# Substitutions in a minibinder against an FG-GAP repeat protein

The target was the FG-GAP repeat protein from Owenweeksia hongkongensis.

Target sequence: MKLFKVSLLFISLTLFSCDNVEPTIYNKVLTHGEIGFNISTTPDGGAVKLTIAPFGLSVDNTPFIKNISGKVTNSEIGDMNGDGFPELLVYTKAGENNTGNVEAVFTNGGKSISLIYFRPTAEDSRISTGYNGLDEFKVIDNQLRQRFPIYENGKATGRTRQAMYSFENGEDMGIFKLENVSEY

Starting binder sequence: QQLVDSFARFFGRFLGDDGEEARAIIRKVAKEDEDDDDGGDDDAAIFRILRKALRRYKRARRLRRRQQQ

Predicted complex (target, then binder):
Amino acid sequence: MKLFKVSLLFISLTLFSCDNVEPTIYNKVLTHGEIGFNISTTPDGGAVKLTIAPFGLSVDNTPFIKNISGKVTNSEIGDMNGDGFPELLVYTKAGENNTGNVEAVFTNGGKSISLIYFRPTAEDSRISTGYNGLDEFKVIDNQLRQRFPIYENGKATGRTRQAMYSFENGEDMGIFKLENVSEY
Amino acid sequence: QQLVDSFARFFGRFLGDDGEEARAIIRKVAKEDEDDDDGGDDDAAIFRILRKALRRYKRARRLRRRQQQ
Repeated sequence: MKLFKVSLLFISLTLFSCDNVEPTIYNKVLTHGEIGFNISTTPDGGAVKLTIAPFGLSVDNTPFIKNISGKVTNSEIGDMNGDGFPELLVYTKAGENNTGNVEAVFTNGGKSISLIYFRPTAEDSRISTGYNGLDEFKVIDNQLRQRFPIYENGKATGRTRQAMYSFENGEDMGIFKLENVSEY
Repeated sequence: QQLVDSFARFFGRFLGDDGEEARAIIRKVAKEDEDDDDGGDDDAAIFRILRKALRRYKRARRLRRRQQQ
């Protein structure tokens, strides 16, 4: 009887652990005026499916769906180019070094969404020296601020690089343009 | 080149199974623009290449959808 009860407790603990060991689920609603986004993630095999579901757009509210290799850590909404309509920025981290990325859209004058390109930091020679992930992102004064520790010979130097980006849209897509780089 | 791979990953993850087609289009656009490129890797040049590639990719997709109807 005691042994049987202990076995049931082990099975229950295992089931609770399996039920409690869920992939990180991100779910957030952000609004700017009458326009908003439902941002969510669901597991998809070894990846994570990101869904950006707009609402309040006048022409097309079709969700944007993309598989990402890591996880969503945060998201922000704002009017980065001052046109009265929001951009949505979704921040991710992936891999052993927690390499940051930005998945972003703009709203085409309130009608539909289009993608904004963020250049991978490791591939941008203007800022990549000493880069080894651990990015932190935030919108400050309508610009995207990126901060990451600087490494040298595999060791953190104690210094931080900060990159500031402006959003520039075209007809079919946008880009984050590097405006300023500093170290402290 | 790193730009081609970066943009192919950007497109391919957004647009499903078209990764190989997207890479082929991006390589062609980047090669054509490389012959005219005086500015190197600045953001204006990158954005020009990406917009050209996106327009060409959308055209190719539209043609394929018509043939499937």

Every structure here was modelled, and every effect on binding was predicted from those models rather than measured.

## Leu50 to Met

The binder with leucine 50 to methionine was predicted to underperform the running best, at this point the starting design. Either side chain, on helix 3, rested against target Tyr117 and Met173. However, binder Phe47 and Arg51 lost their packing on Met173, while binder Leu3 picked up target Arg119. The longer methionine may have disturbed the fit of its neighbours.

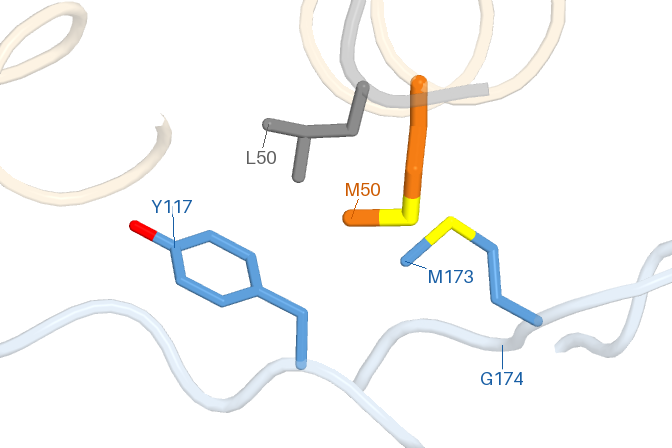
Leucine 50 to methionine beside target Tyr117 and Met173, with the old side chain gray, the new one orange and target residues blue. These views use one predicted model apiece and draw its polar contacts as dashes; the description keeps to bonds found in a majority of the models.

## Ser6 to Phe, Arg13 to Gln, Asp43 to Glu, Ile46 to Gln

For serine 6 to phenylalanine, arginine 13 to glutamine, aspartate 43 to glutamate and isoleucine 46 to glutamine, the model expected binding to fall sharply. The variant could not be placed reliably. Previously, binder Ser6 had hydrogen-bonded to target Tyr117, and binder Asp43 had held target Arg126 and the Leu178 backbone. Disrupting these contacts was one possible cause.

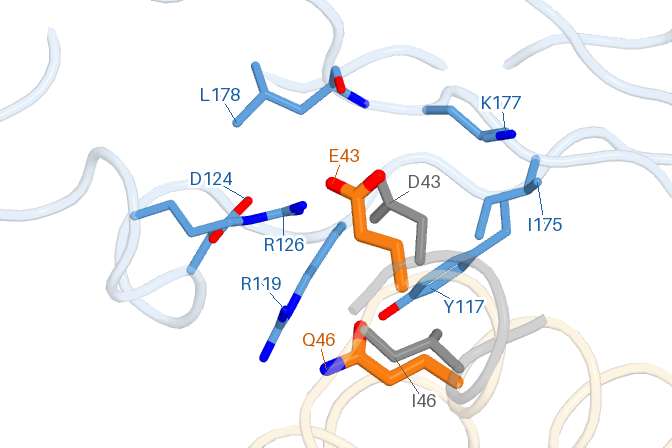
Aspartate 43 to glutamate and isoleucine 46 to glutamine, laid onto the earlier pose near target Arg119, Arg126 and Leu178.

## Arg55 to Gly

The arginine 55 to glycine mutant was expected to bind less avidly than the running best, and its pose was uncertain. Binder Arg55 had only grazed target Asp172, so contacts explained little. Glycine, with its flexible backbone, may have destabilized helix 3.

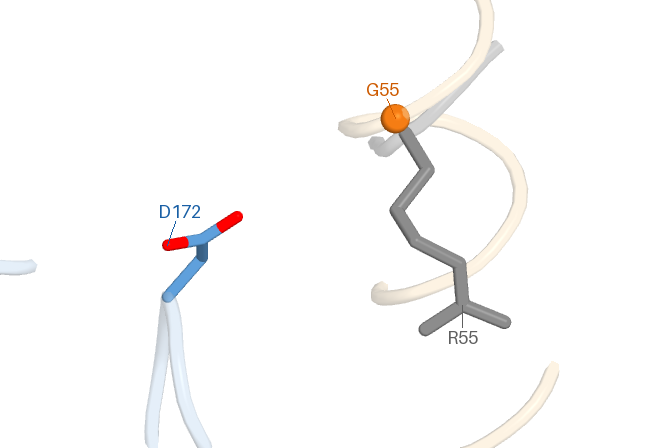
Arginine 55 to glycine near target Asp172.

## Asp41 to Gln

In the model, the aspartate 41 to glutamine variant seemed to bind about as strongly as the running best. Both residues merely brushed target Arg119 from a binder loop, suggesting that the charge mattered little here. Binder Ser6 lost its packing on target Pro120 at no evident cost. The substitution was not kept.

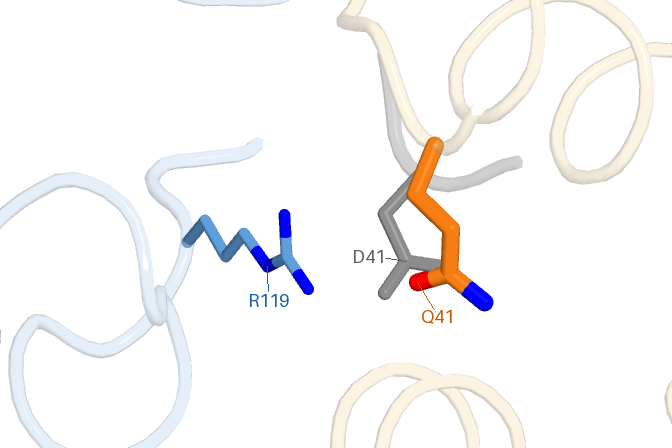
Aspartate 41 to glutamine near target Arg119.

## Phe10 to Leu, Phe47 to Gly, Arg55 to Tyr

The binder with phenylalanine 10 to leucine, phenylalanine 47 to glycine and arginine 55 to tyrosine underperformed the running best in the prediction. Binder Phe47 had covered target Glu168 to Gly170 and Met173 to Ile175, whereas glycine scarcely reached Ile175. Binder Leu10 kept target Tyr117 but left Leu115, Ile116 and Met173 for Pro120, and binder Tyr55 found no lasting partner. The pose shifted, and binder Ser6 lost its hydrogen bond. Removing the broad ring at 47 plausibly contributed.

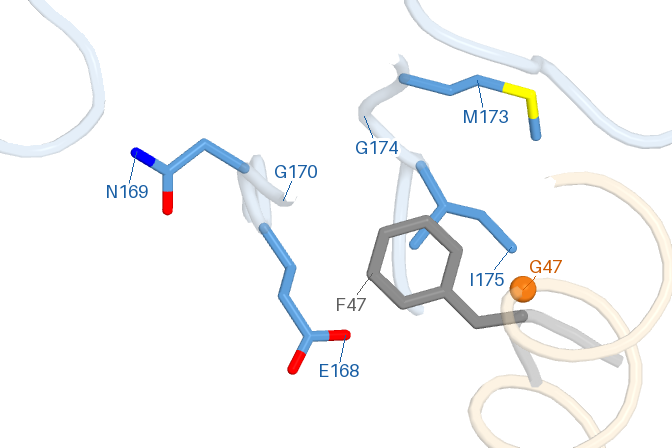
Phenylalanine 47 to glycine against target Glu168 to Gly170 and Met173 to Ile175.

## Ile46 to Phe, Phe47 to Trp, Lys58 to His

For isoleucine 46 to phenylalanine, phenylalanine 47 to tryptophan and lysine 58 to histidine, the model expected a steep fall in binding. No trustworthy pose emerged. Binder Ile46 and Phe47 had already lain against the target, so enlarging both may have crowded that face of helix 3.

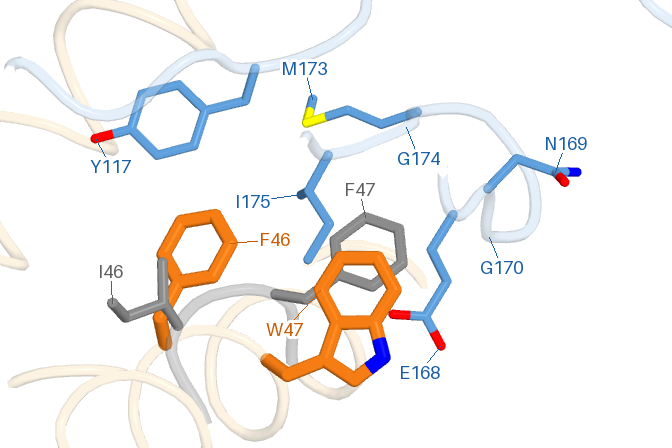
Phenylalanine 47 to tryptophan and isoleucine 46 to phenylalanine near target Tyr117, Met173 and Ile175.

## Leu3 to Lys, Ser6 to Val, Phe7 to Tyr, Asp43 to Tyr

The mutant with leucine 3 to lysine, serine 6 to valine, phenylalanine 7 to tyrosine and aspartate 43 to tyrosine was expected to bind far less avidly than the running best. Its placement was unresolved. Valine lacked the hydroxyl that had bonded to target Tyr117, and tyrosine at 43 lacked the charge that had paired with target Arg126. Either loss could have mattered.

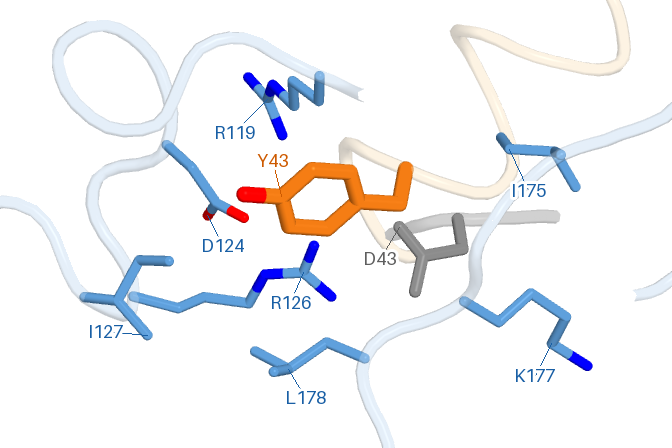
Aspartate 43 to tyrosine, laid onto the earlier pose near target Arg126, Lys177 and Leu178.

## Asp42 to Glu

The aspartate 42 to glutamate variant seemed, as modelled, to bind more strongly than the running best. Binder Asp42, on helix 3, had made no persistent contact. Glutamate, one methylene longer, formed salt bridges with target Arg119 and Arg126, apparently outweighing the nearby like charge of target Asp124. Salt bridges also appeared from binder Arg13 to target Glu103 and from binder Asp41 to target Lys177. This variant became the running best.

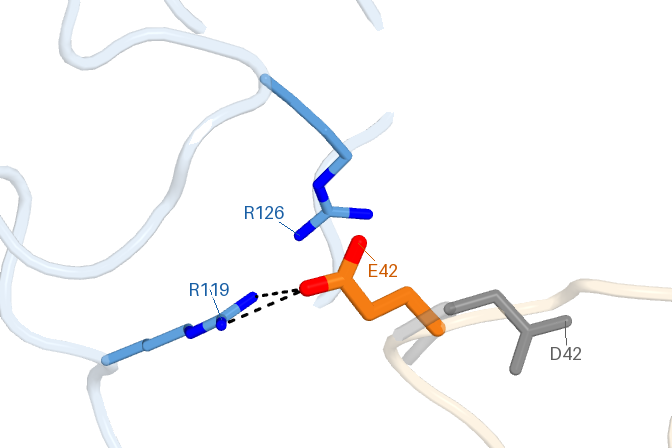
Aspartate 42 to glutamate beside target Arg119 and Arg126.

## Arg13 to Gln

The binder with arginine 13 to glutamine was predicted to match the running best. On helix 1, the arginine had paired with target Glu103 but sat close to the target's positive Lys66. Glutamine gave up the salt bridge and hydrogen-bonded to Lys66, so loss and relief may have cancelled. Arginine stayed.

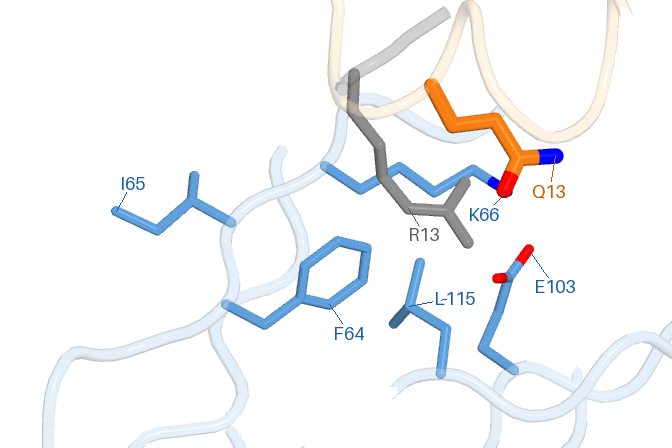
Arginine 13 to glutamine near target Phe64, Lys66 and Glu103.

## Phe11 to Met, Asp41 to Phe, Phe47 to His

For phenylalanine 11 to methionine, aspartate 41 to phenylalanine and phenylalanine 47 to histidine, the model expected binding to fall greatly. Binder His47 hydrogen-bonded to the target Met173 backbone but no longer covered Glu168 to Gly170. Salt bridges to target Lys177 and Glu103 also disappeared, while binder position 11 had little contact to lose. The smaller, more polar ring at 47 probably shared in the decline.

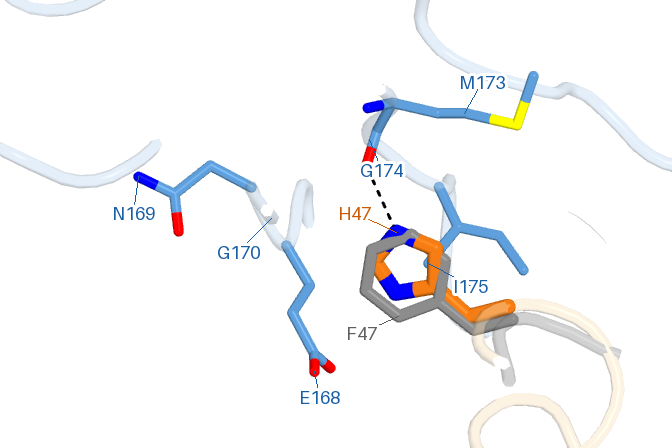
Phenylalanine 47 to histidine against target Glu168 to Gly170 and Met173 to Ile175.

## Phe10 to Leu

The phenylalanine 10 to leucine mutant was expected to bind much as the running best did. This helix 1 residue exchanged target Leu115, Ile116, Tyr117 and Met173 for Pro120 and Glu123, and binder Ser6 lost its bond to Tyr117. Perhaps in compensation, the backbones of binder Arg13 and Phe14 bonded to target Lys66, and Phe14 reached target Ile116. Leucine was not adopted.

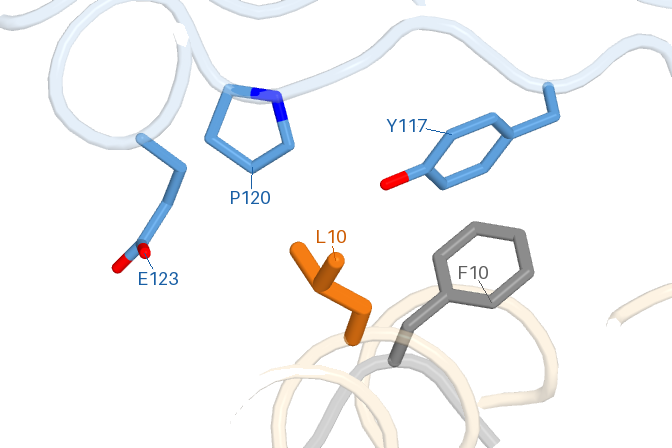
Phenylalanine 10 to leucine near target Tyr117, Pro120 and Glu123, with the old binder laid onto the new pose.

## Phe7 to Met, Phe14 to Tyr, Lys58 to Arg

The variant with phenylalanine 7 to methionine, phenylalanine 14 to tyrosine and lysine 58 to arginine appeared in the model to bind more strongly than the running best. Binder Tyr14 kept target Leu115, added Ser114 and hydrogen-bonded to the Asp172 backbone, presumably through its new hydroxyl. Binder Arg58 preserved lysine's salt bridge to Asp172 and also lay against it, while binder Met7 only skimmed target Tyr117. A closer hold on Asp172 was a plausible explanation, though no substitution was isolated. All three were carried forward.

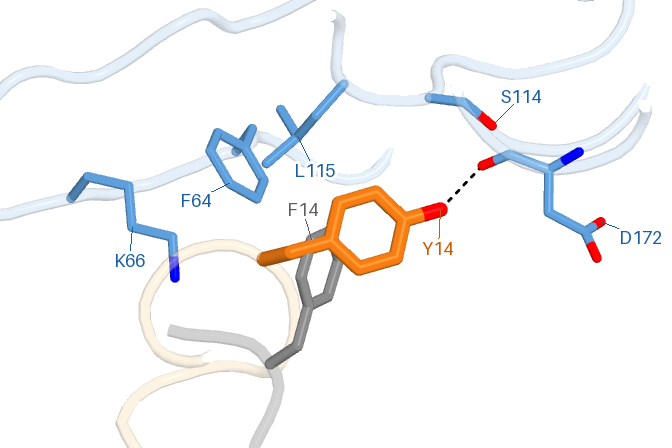
Phenylalanine 14 to tyrosine near target Ser114, Leu115 and Asp172.

## Ser6 to Ala, Arg13 to Ala, Glu42 to Pro, Ile46 to Asn

The binder with serine 6 to alanine, arginine 13 to alanine, glutamate 42 to proline and isoleucine 46 to asparagine matched the running best in predicted binding. The alanines still touched target Pro120 and Lys66, but the serine's hydrogen bonds and glutamate's salt bridges were gone. Target Arg119 instead gained hydrogen bonds with the binder's Pro42 backbone and Asn46, and a salt bridge with binder Asp43. These may have offset the losses. The running best was unchanged.

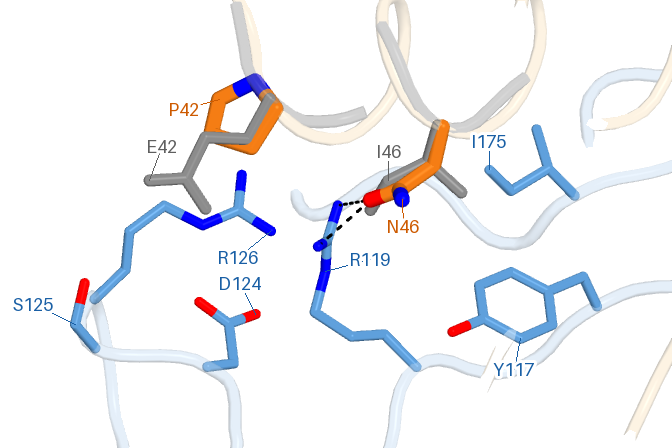
Isoleucine 46 to asparagine and glutamate 42 to proline near target Tyr117, Arg119 and Arg126.

## Leu50 to Trp

For leucine 50 to tryptophan, the model expected binding to drop sharply. Tryptophan kept target Met173 but lost Tyr117. Binder Ile46 also came away from target Arg119, and binder Leu54 from Met173. Together with the methionine result, this suggested a snug site suited to leucine's compact, branched shape.

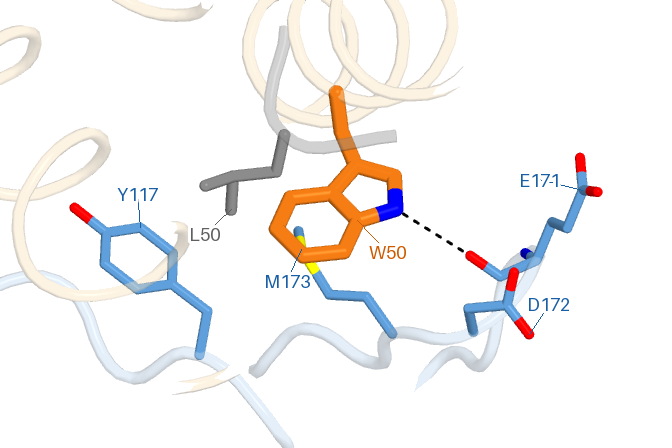
Leucine 50 to tryptophan beside target Tyr117 and Met173.

## Asp41 to Gly, Asp43 to Gly, Phe47 to Leu, Arg58 to Lys

The mutant with aspartate 41 to glycine, aspartate 43 to glycine, phenylalanine 47 to leucine and arginine 58 to lysine was predicted to bind much less avidly than the running best. The model settled on no dependable arrangement. Losing the binder's Asp43 carboxylate and Phe47 ring together may have unmoored helix 3, and the glycines could have loosened its start.

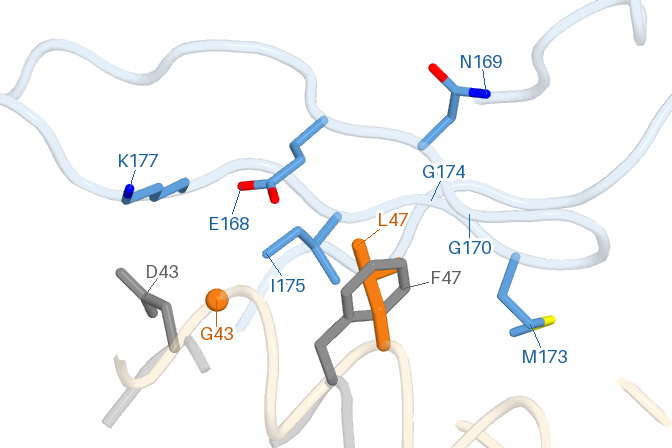
Phenylalanine 47 to leucine and aspartate 43 to glycine near target Met173, Ile175 and Lys177.

## Gln2 to Asn, Ser6 to Met, Glu42 to Tyr

The variant with glutamine 2 to asparagine, serine 6 to methionine and glutamate 42 to tyrosine seemed, by prediction, to bind far less strongly than the running best. Binder Met6 lacked serine's hydrogen bonds to target Tyr117 and Glu123, and binder Tyr42 leaned on target Arg119 and Arg126 without salt bridges. Contact at binder position 2 remained marginal. Since alanine and proline had been tolerated at 6 and 42, added bulk or the absence of compensating bonds may have made the difference.

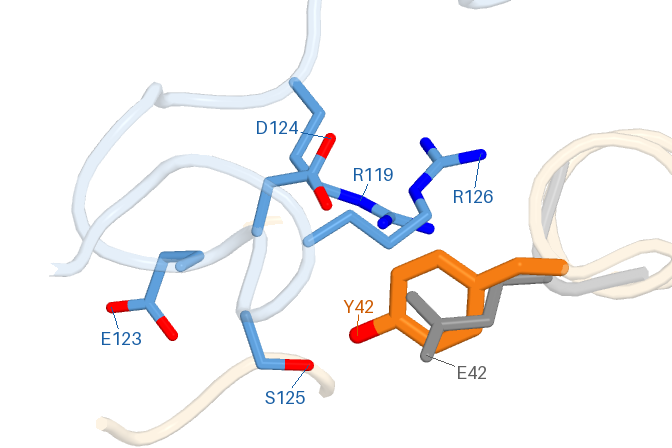
Glutamate 42 to tyrosine near target Arg119, Asp124 and Arg126.

## Gln2 to Pro, Arg13 to Asn, Asp17 to Gly, Val29 to Ala

The binder with glutamine 2 to proline, arginine 13 to asparagine, aspartate 17 to glycine and valine 29 to alanine was predicted to outbind the running best. Binder Pro2 settled against target Glu123, which glutamine had hardly reached. Binder Asn13 kept target Lys66 and added Phe64 and Leu115. Binder positions 17, in a loop, and 29, on helix 2, had no sustained target contact before or after. Closer seating of helix 1 may have helped, but credit could not be divided. All four were kept.

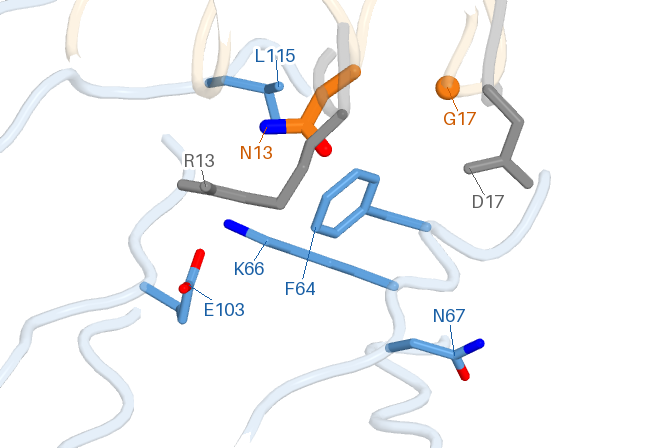
Arginine 13 to asparagine and aspartate 17 to glycine, with target Phe64, Lys66 and Leu115.

## Arg27 to Glu

For arginine 27 to glutamate, the model expected binding to hold. Neither side chain engaged the target from helix 2, which probably explained why reversing the charge changed little. The substitution was not retained.

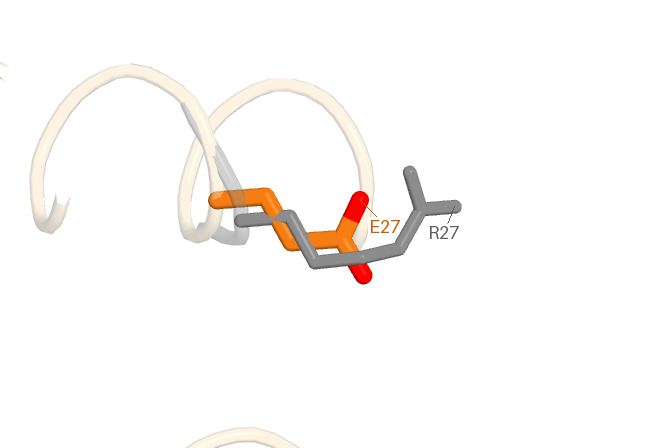
Arginine 27 to glutamate, with no target residue close enough to be drawn.

## The overall best and what the predictions favored

The overall best combined the substitutions that gave binder Pro2, Met7, Asn13, Tyr14, Gly17, Ala29, Glu42 and Arg58. Its interface was modelled with confidence, and its predicted binding was far better than the starting design's.

Final binder sequence: QPLVDSMARFFGNYLGGDGEEARAIIRKAAKEDEDDDDGGDEDAAIFRILRKALRRYRRARRLRRRQQQ

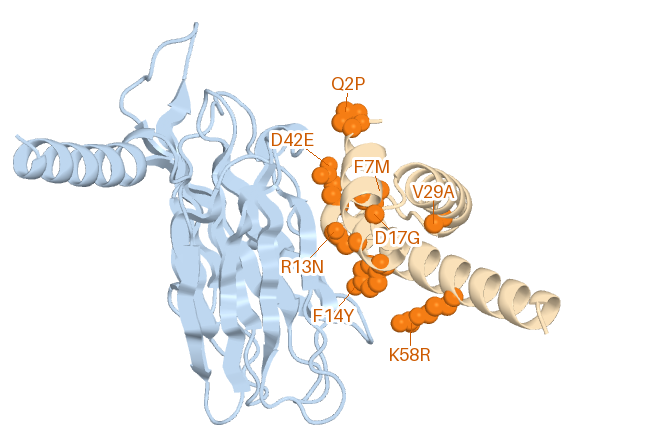
The final complex, with the target pale blue, the binder pale orange and side chains that differ from the start as orange spheres.

The predictions favored a binder whose helices 1 and 3 laid well-fitted nonpolar side chains around target Tyr117 and Met173. Leucine at binder position 50 beat both methionine and tryptophan. Phenylalanine at 47 spread over the target surface around Gly170 and Gly174, and every variant replacing it fared worse, although each carried other changes. Position 10 accepted phenylalanine or leucine.

Around this core, the model preferred complementary charge: binder Glu42 and Asp43 facing the target's Arg119, Arg126 and Lys177 patch, and binder Arg58 at target Asp172, whose backbone also bonded to binder Tyr14. Of these, only glutamate at 42 was tested alone. On helix 1, position 6 appeared to suit a small residue, and position 13 needed no positive charge.

The predictions argued against glycine at binder position 55 and longer or bulkier residues at 50. Less directly, they discouraged enlarging position 6, replacing Asp43 or Phe47, and giving up polar contacts without supplying others.